# Mutating an antibody Fv against a RidA family protein

The target is a RidA family protein from Nisaea, or possibly one domain of it.

Target sequence: MKTSLINPSTGIYPAKDYAHGILLTGFEKLLFVSGTMGLAPDHSAPATLEEQLALVWDNLRRILAEADMGVDNIVRLTSYMRDGSYAEANRDARLSALGGRRIPTTAIVVETLEPDWLIEIEVIAAA

Starting antibody Fv: VH: QVQLQESGAEVMKPGASVKISCKATGYTFTIYYMEWMKQRPGGGLEYIGEIIPKTGKTYYNEKFKGKATFTADTSSNTAYMQLSSLTSEDSAVYYCARSSHTLAYWGQGTTLTVSS VL: DIELTQSPATLSVTPGDSVSLSCRASQSIKRVLHWYQQKSHEPPRLLIKYADLLQSGIPSRFSGSGSGTDFTLSINSVETEDFGMYFCGQSYTKPWTFGGGTKLEIK

A model of the two together, with the target as the first chain:
Amino acid sequence: MKTSLINPSTGIYPAKDYAHGILLTGFEKLLFVSGTMGLAPDHSAPATLEEQLALVWDNLRRILAEADMGVDNIVRLTSYMRDGSYAEANRDARLSALGGRRIPTTAIVVETLEPDWLIEIEVIAAA
Amino acid sequence: QVQLQESGAEVMKPGASVKISCKATGYTFTIYYMEWMKQRPGGGLEYIGEIIPKTGKTYYNEKFKGKATFTADTSSNTAYMQLSSLTSEDSAVYYCARSSHTLAYWGQGTTLTVSS
Amino acid sequence: DIELTQSPATLSVTPGDSVSLSCRASQSIKRVLHWYQQKSHEPPRLLIKYADLLQSGIPSRFSGSGSGTDFTLSINSVETEDFGMYFCGQSYTKPWTFGGGTKLEIK
């Protein structure tokens, strides 16, 4: 599989901590991951945003591993946040988990299905 | 406006203990970890560890286990670091900082001098 | 622990010069490398995060580059307010670690 970032250098607003697009060629499998919450195995939501962000990424890694993939296979990410004040923490958790790698990313403020689900992340991965 | 206000300078004798405070304003104290750093004369920075203020869960750099103990009081939005069994090697400036993975907001620093 | 090695230890320049400061990691930290400025009697100030992202409020004459083990902080047209200490720090793996610093001083 080959990937190429699509980031026009002129004529569009700059994508600073993400990428405008990613082109994939020659991939063999696509993995579509459901919106993943920062929940413990017993379905409990930790009280802090930082704990939920850590669990979101732990949960995503477990799902990816079942497909023989890792975080480097993620090609698209969408973050759903309950409050705009979470944006800095969410961006930094994403960049840390991806090792600073920039990929197409959407982040939006929404009402998640339960009030204590502070963050929900869905990804598309490829190999 | 995020602000971290540390307690004032301390002069201590070897073998004593000291407790440094870090009062947070301008953000929701429970959302972010509180980080602690040491800076010796000559400029080197060392990471001591962190605390989750709401739960009291901690991580300590192995170098500082047994030396540093973190606590937090969510009713006063204040984090604490206790340093025990002080020696001259503990003479330094100690910083708190708010972090989610970077150290964007720092306290002003607390100077600790350990001398006989 | 990941060791960060900064060079040079001291860099003497005239205002208006452009400079580059180096930070090398003992193993790959991908792009999880941050740059800080520290002036006398002040706490460190975050300049650049994740190798090349400029922190809000930092002048655009500062820029960062690199990935893996080799990283560079660049200052285009140094101003008198830029003199001081510069540290790199990594948050890729715990314990987090810092470089020994580069002093930027007036020639």

The site combines acid-bearing helical stretches (Leu49 to Glu51, and residues from Ser85 to Ser96) with loop residues Lys16, Asp17, Ala47, Thr48, Gly99, Gly100 and Arg102. All structures and binding effects here are computed, not measured.

H: and L: mark the antibody's heavy and light chains, each numbered sequentially; unprefixed residues are the target's. Each step mutates the parent, the best design so far.

## Step 1: H:Tyr33Arg and H:Arg98His

H:Tyr33 in CDR-H1 rests against Glu50, while H:Arg98 in CDR-H3 forms a salt bridge with Glu88. What comes of moving the positive charge between loops?

Result: Predicted binding is improved, and this becomes the parent. H:Arg33 gains a salt bridge and a backbone hydrogen bond to Glu50, while H:His98 has no lasting target contact. H:Ser100 shifts from Asp92 to Glu50. Engaging Glu50 may outweigh losing Glu88, though neither mutation is tested alone.

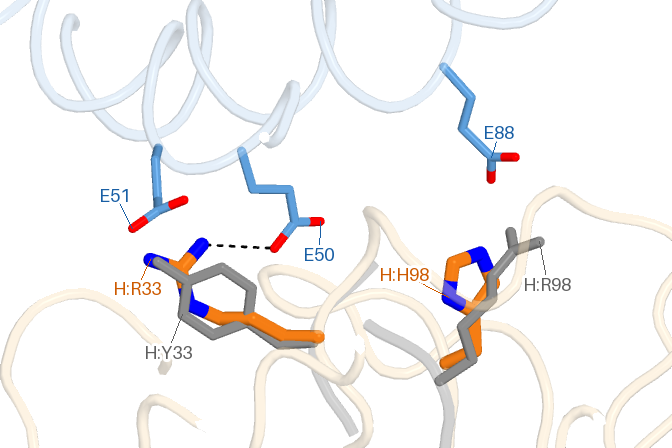
H:Tyr33Arg and H:Arg98His with Glu50, Glu51 and Glu88; close-ups show old side chains in gray, new ones in orange and target residues in blue. Throughout, dashed lines are the polar contacts of just the one model drawn; the text goes by what most predictions agree on, which may be fewer bonds.

## Step 2: H:Ile31Val and H:Ser100Thr

H:Ile31 packs against Thr48, and H:Ser100 hydrogen-bonds to Glu50. How much can a methyl group at each position matter?

Result: The pair underperforms badly in silico and is dropped. H:Val31 only grazes the target, H:Thr100 turns to Glu88, Ala89 and Asp92, and H:Arg33 loses its backbone bond. A looser fit around Glu50 may be responsible.

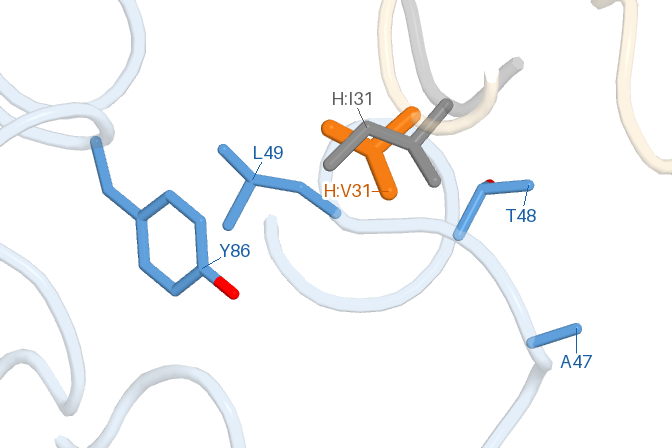
H:Ile31Val with Ala47, Thr48, Leu49 and Tyr86.

## Step 3: L:Asp52Arg and L:Leu53Thr

In CDR-L2, L:Asp52 forms a salt bridge with Arg102, and L:Leu53 lies against Lys16, Asp17 and Arg102. How does a reversed charge with a smaller neighbor fare?

Result: The mutations are predicted to be severely damaging, so the parent stays. No reliable bound structure emerges. Repulsion from Arg102 and lost leucine packing are both plausible causes.

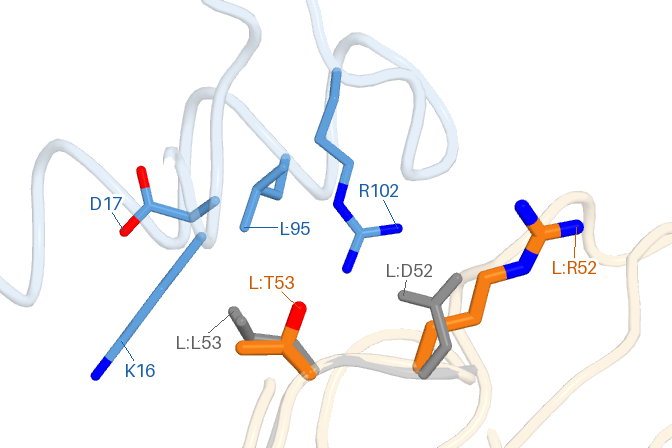
L:Asp52Arg and L:Leu53Thr laid onto the parent's pose, with Lys16, Asp17, Leu95 and Arg102.

## Step 4: L:Asp52Glu and L:Leu53Arg

What if the acid paired with Arg102 is lengthened, and the leucine touching Lys16, Asp17 and Arg102 becomes basic?

Result: This is computed to be highly unfavorable and is discarded. The binding geometry is uncertain. Keeping the negative charge is evidently not enough: glutamate may be too long, or arginine may be repelled by Lys16 and Arg102.

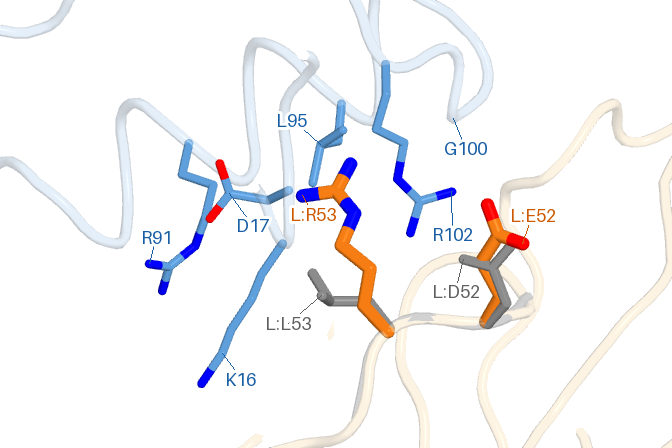
L:Asp52Glu and L:Leu53Arg laid onto the parent's pose, with Lys16, Asp17, Arg91, Leu95, Gly100 and Arg102.

## Step 5: H:Ile52Asn

H:Ile52 in CDR-H2 contacts Thr48 and Glu51. Does a polar side chain suit these polar neighbors?

Result: Predicted binding is reduced, and isoleucine stays. H:Asn52 still touches Thr48 and hydrogen-bonds to Glu51, while the distant L:Lys30 loses its salt bridge with Asp72. The new bond may not repay the loss of nonpolar surface.

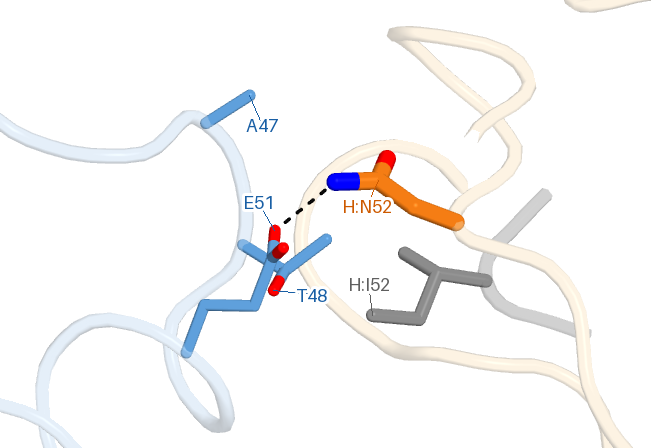
H:Ile52Asn with Ala47, Thr48 and Glu51.

## Step 6: H:Arg33Pro

H:Arg33 meets Glu50 through packing, a salt bridge and a backbone hydrogen bond. What does a rigid ring do here?

Result: Proline underperforms in silico and is set aside. It only packs against Glu50, while H:Tyr32 loses contact with Glu50 and H:Ile52 with Glu51. The likely cost is that proline has neither a positive charge nor a backbone NH.

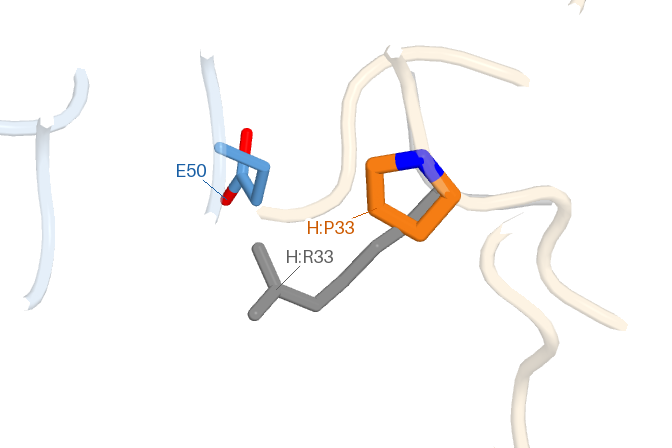
H:Arg33Pro with Glu50.

## Step 7: H:Ile52Val and H:Ser99Glu

H:Ile52 rests on Thr48 and Glu51, and H:Ser99 brushes Asp92. What follows from trimming one and making the other acidic?

Result: Predicted binding is sharply reduced, leaving the parent in place. The complex cannot be modelled with confidence. An acid near Asp92 could be repelled, and valine may also pack less well.

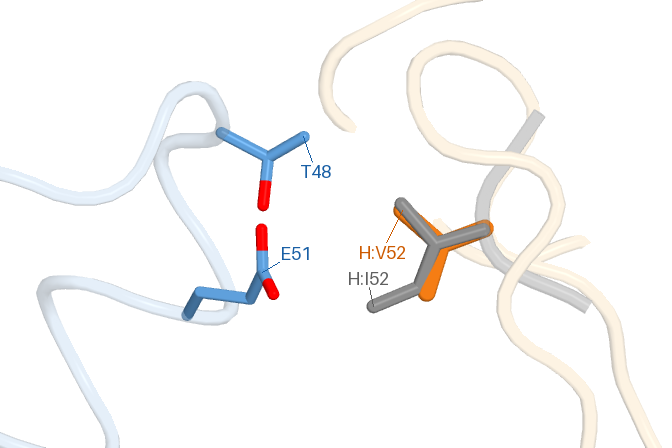
H:Ile52Val with Thr48 and Glu51.

## Step 8: H:Lys57Tyr and L:Arg31Thr

H:Lys57 lightly touches Glu51. L:Arg31 in CDR-L1 bonds backbone to backbone with Gly99 and packs against Gly100, but sits near the like-charged Arg102. What is the effect of removing both charges?

Result: The pair is computed to be strongly unfavorable and is not kept. No trustworthy pose is found. Lost packing on Gly100, or lost attraction to Glu51, might outweigh any relief from repulsion.

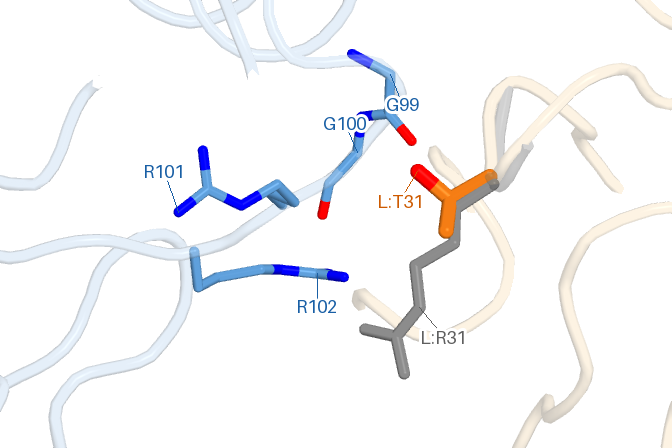
L:Arg31Thr laid onto the parent's pose, with Gly99, Gly100, Arg101 and Arg102.

## Step 9: H:Tyr32Val and H:Tyr105Phe

H:Tyr32 packs against Leu49, Glu50 and Ala89 and hydrogen-bonds to the Ser85 backbone. H:Tyr105 just reaches Glu88. How do nonpolar replacements compare?

Result: They underperform by a wide margin in silico, and both tyrosines stay. H:Val32 merely skims Glu50, and H:Phe105 has no stable target contact. Position 32 gives up more, making it the likelier cause.

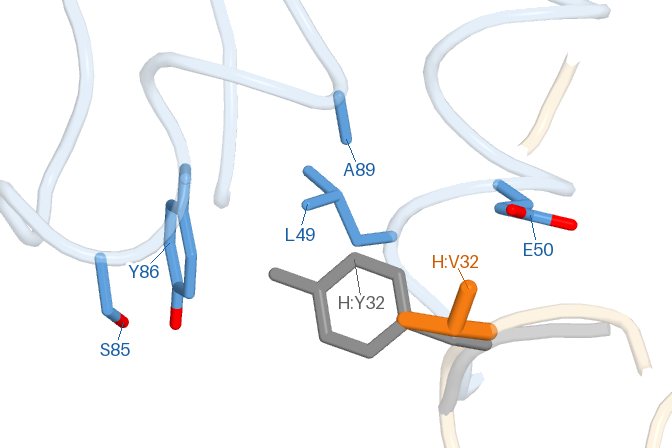
H:Tyr32Val with Leu49, Glu50, Ser85, Tyr86 and Ala89.

## Step 10: H:Thr55Ile and L:Lys30Leu

H:Thr55 grazes Thr48 and Glu51. L:Lys30 touches Gly99 and forms a salt bridge with Asp72. What happens when both become hydrophobic?

Result: The pair is predicted to be advantageous and is carried forward. H:Ile55 packs against Glu51, and L:Leu30 keeps the Gly99 contact without the salt bridge. H:Ile52 leaves Glu51, H:Tyr32 leaves Glu50, and H:Arg33 loses its backbone bond. Added nonpolar packing may compensate, but the contacts do not clearly explain the gain.

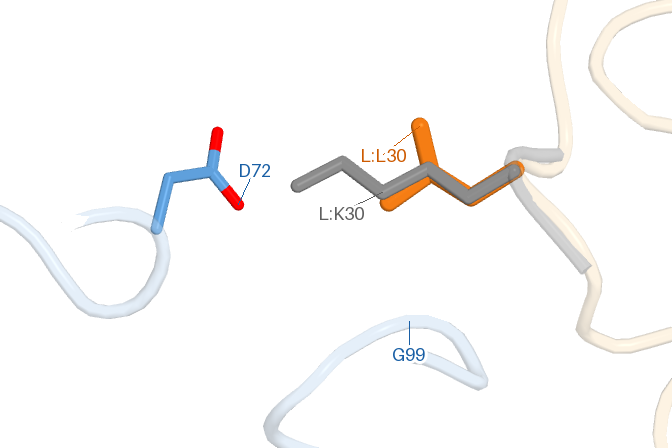
L:Lys30Leu with Asp72 and Gly99.

## Step 11: H:Tyr32Thr and H:Tyr105Val

H:Tyr32 now touches Leu49 and Ala89 and bonds to the Ser85 backbone, while H:Tyr105 brushes Glu88. What about small, branched replacements?

Result: Predicted binding is greatly reduced, so the parent stands. The pose is unreliable. Threonine's hydroxyl probably cannot reach as far as tyrosine's, though losing the ring at 105 could also contribute.

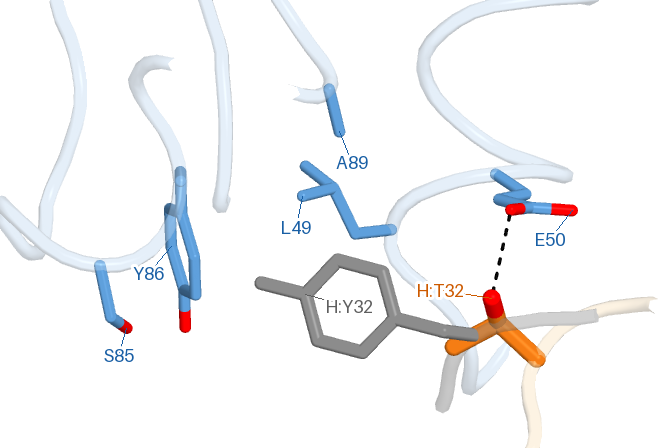
H:Tyr32Thr with Leu49, Glu50, Ser85, Tyr86 and Ala89.

## Step 12: H:Tyr32Leu and L:Asp52Gln

H:Tyr32 contacts Leu49, Ser85 and Ala89, and L:Asp52 pairs with Arg102. How do an aliphatic side chain and a neutral amide serve in their places?

Result: The combination is predicted to be very damaging and is rejected. No confident complex emerges. Leucine cannot supply the side-chain bond to Ser85, nor glutamine the salt bridge; either loss might suffice.

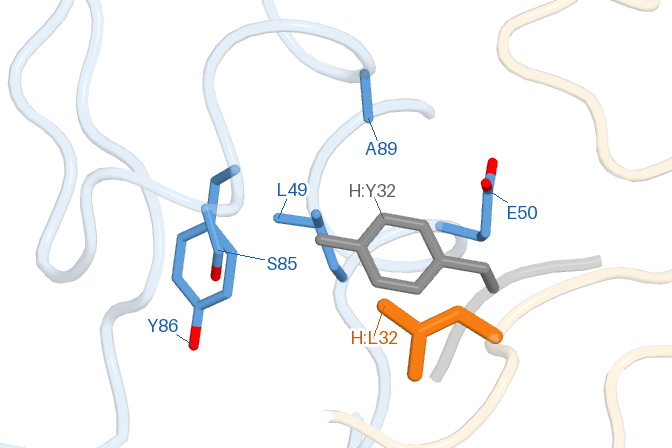
H:Tyr32Leu laid onto the parent's pose, with Leu49, Glu50, Ser85, Tyr86 and Ala89.

## Step 13: H:Thr102Ser

H:Thr102 in CDR-H3 hydrogen-bonds to Asp92. What changes if its hydroxyl stays and its methyl goes?

Result: Serine is computed to be markedly unfavorable, and threonine remains. The model yields no dependable pose. Contacts alone do not explain this; threonine's branching may orient the hydroxyl or steady the loop.

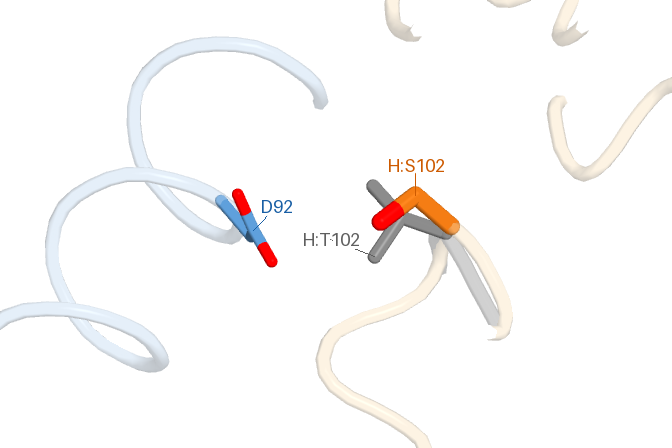
H:Thr102Ser laid onto the parent's pose, with Asp92.

## Step 14: H:Arg33Lys

H:Arg33 packs against Glu50 and forms a salt bridge with it. Does the kind of basic side chain matter?

Result: Lysine outperforms arginine in silico, giving a new parent. H:Lys33 keeps the packing and restores the backbone bond to Glu50, although the salt bridge and the bond from H:Ser100 disappear. The slimmer side chain may let the backbone settle better while keeping positive charge nearby.

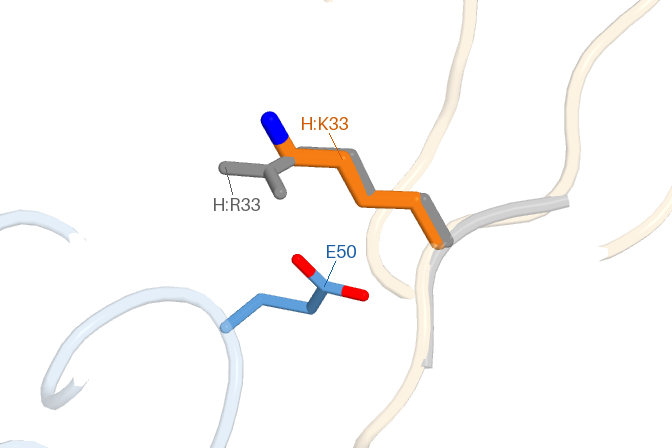
H:Arg33Lys with Glu50.

## Step 15: L:Arg31Lys and L:Tyr50Trp

L:Arg31 contacts Gly99 and Gly100. L:Tyr50 packs against Asp92, Leu95 and Ser96, and hydrogen-bonds to the Asp92 backbone, Ser96 and Arg102. How do two conservative swaps fare?

Result: Predicted binding is reduced, and neither is kept. L:Lys31 reproduces arginine's contacts. L:Trp50 retains the packing and bonds to Asp92 and Arg102, but not to Ser96. H:His101 also loses its bond to Ser96, and H:Thr102 its bond to Asp92. The larger ring probably disturbs this network, though it is not tested alone.

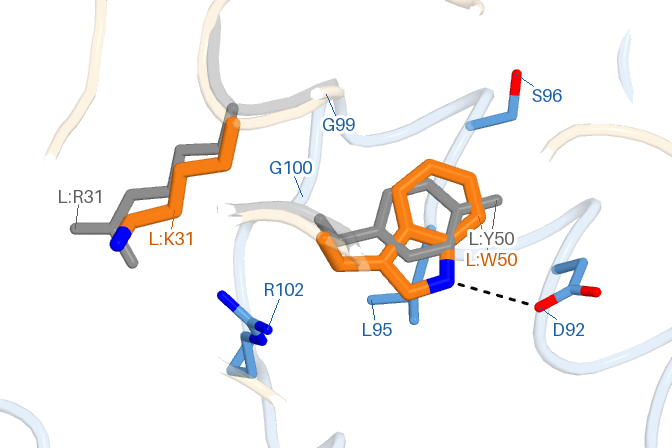
L:Arg31Lys and L:Tyr50Trp with Asp92, Leu95, Ser96, Gly99, Gly100 and Arg102.

## What this target wants

The best design, from step 14, carries H:Tyr33Lys, H:Thr55Ile, H:Arg98His and L:Lys30Leu. It far outperforms the start in silico, with a confidently predicted interface.

Final sequence: VH: QVQLQESGAEVMKPGASVKISCKATGYTFTIYKMEWMKQRPGGGLEYIGEIIPKIGKTYYNEKFKGKATFTADTSSNTAYMQLSSLTSEDSAVYYCAHSSHTLAYWGQGTTLTVSS VL: DIELTQSPATLSVTPGDSVSLSCRASQSILRVLHWYQQKSHEPPRLLIKYADLLQSGIPSRFSGSGSGTDFTLSINSVETEDFGMYFCGQSYTKPWTFGGGTKLEIK

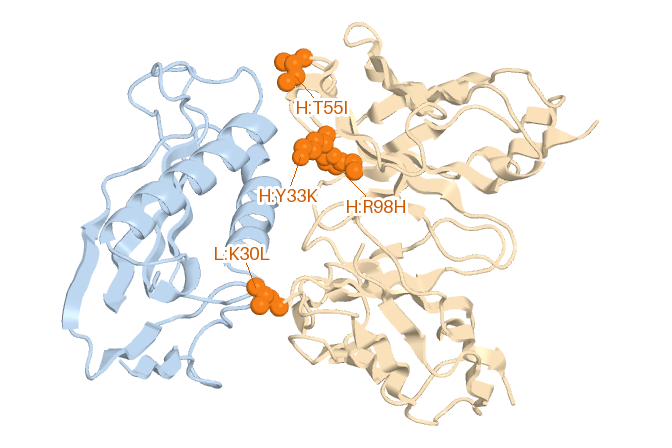
The final complex, with the target pale blue, the binder pale orange and side chains that differ from the start as orange spheres.

Around Thr48 to Glu51, the predictions favor isoleucines at H:31, H:52 and H:55, and lysine at H:33 with its backbone bonded to Glu50. They favor tyrosine at H:32, covering Leu49 and Ala89 and reaching Ser85. Along Asp92 to Ser96, they favor the hydrogen-bonding network of H:His101, H:Thr102 and L:Tyr50. At Gly99 to Arg102, they favor nonpolar L:Leu30 and L:Leu53, a long L:Arg31, and aspartate at L:52 facing Arg102. Many of these preferences rest on paired mutations, and H:His101 is never varied.

Single mutations argue against proline at H:33, asparagine at H:52 and serine at H:102. Pairs caution against shrinking H:Tyr32, enlarging L:Tyr50, or adding like charges near Asp92 or Arg102. The salt bridges to Glu88, Asp72 and Glu50 each vanish in a step that improves predicted binding, so close packing and well-placed hydrogen bonds appear to matter more here than accumulating charge pairs.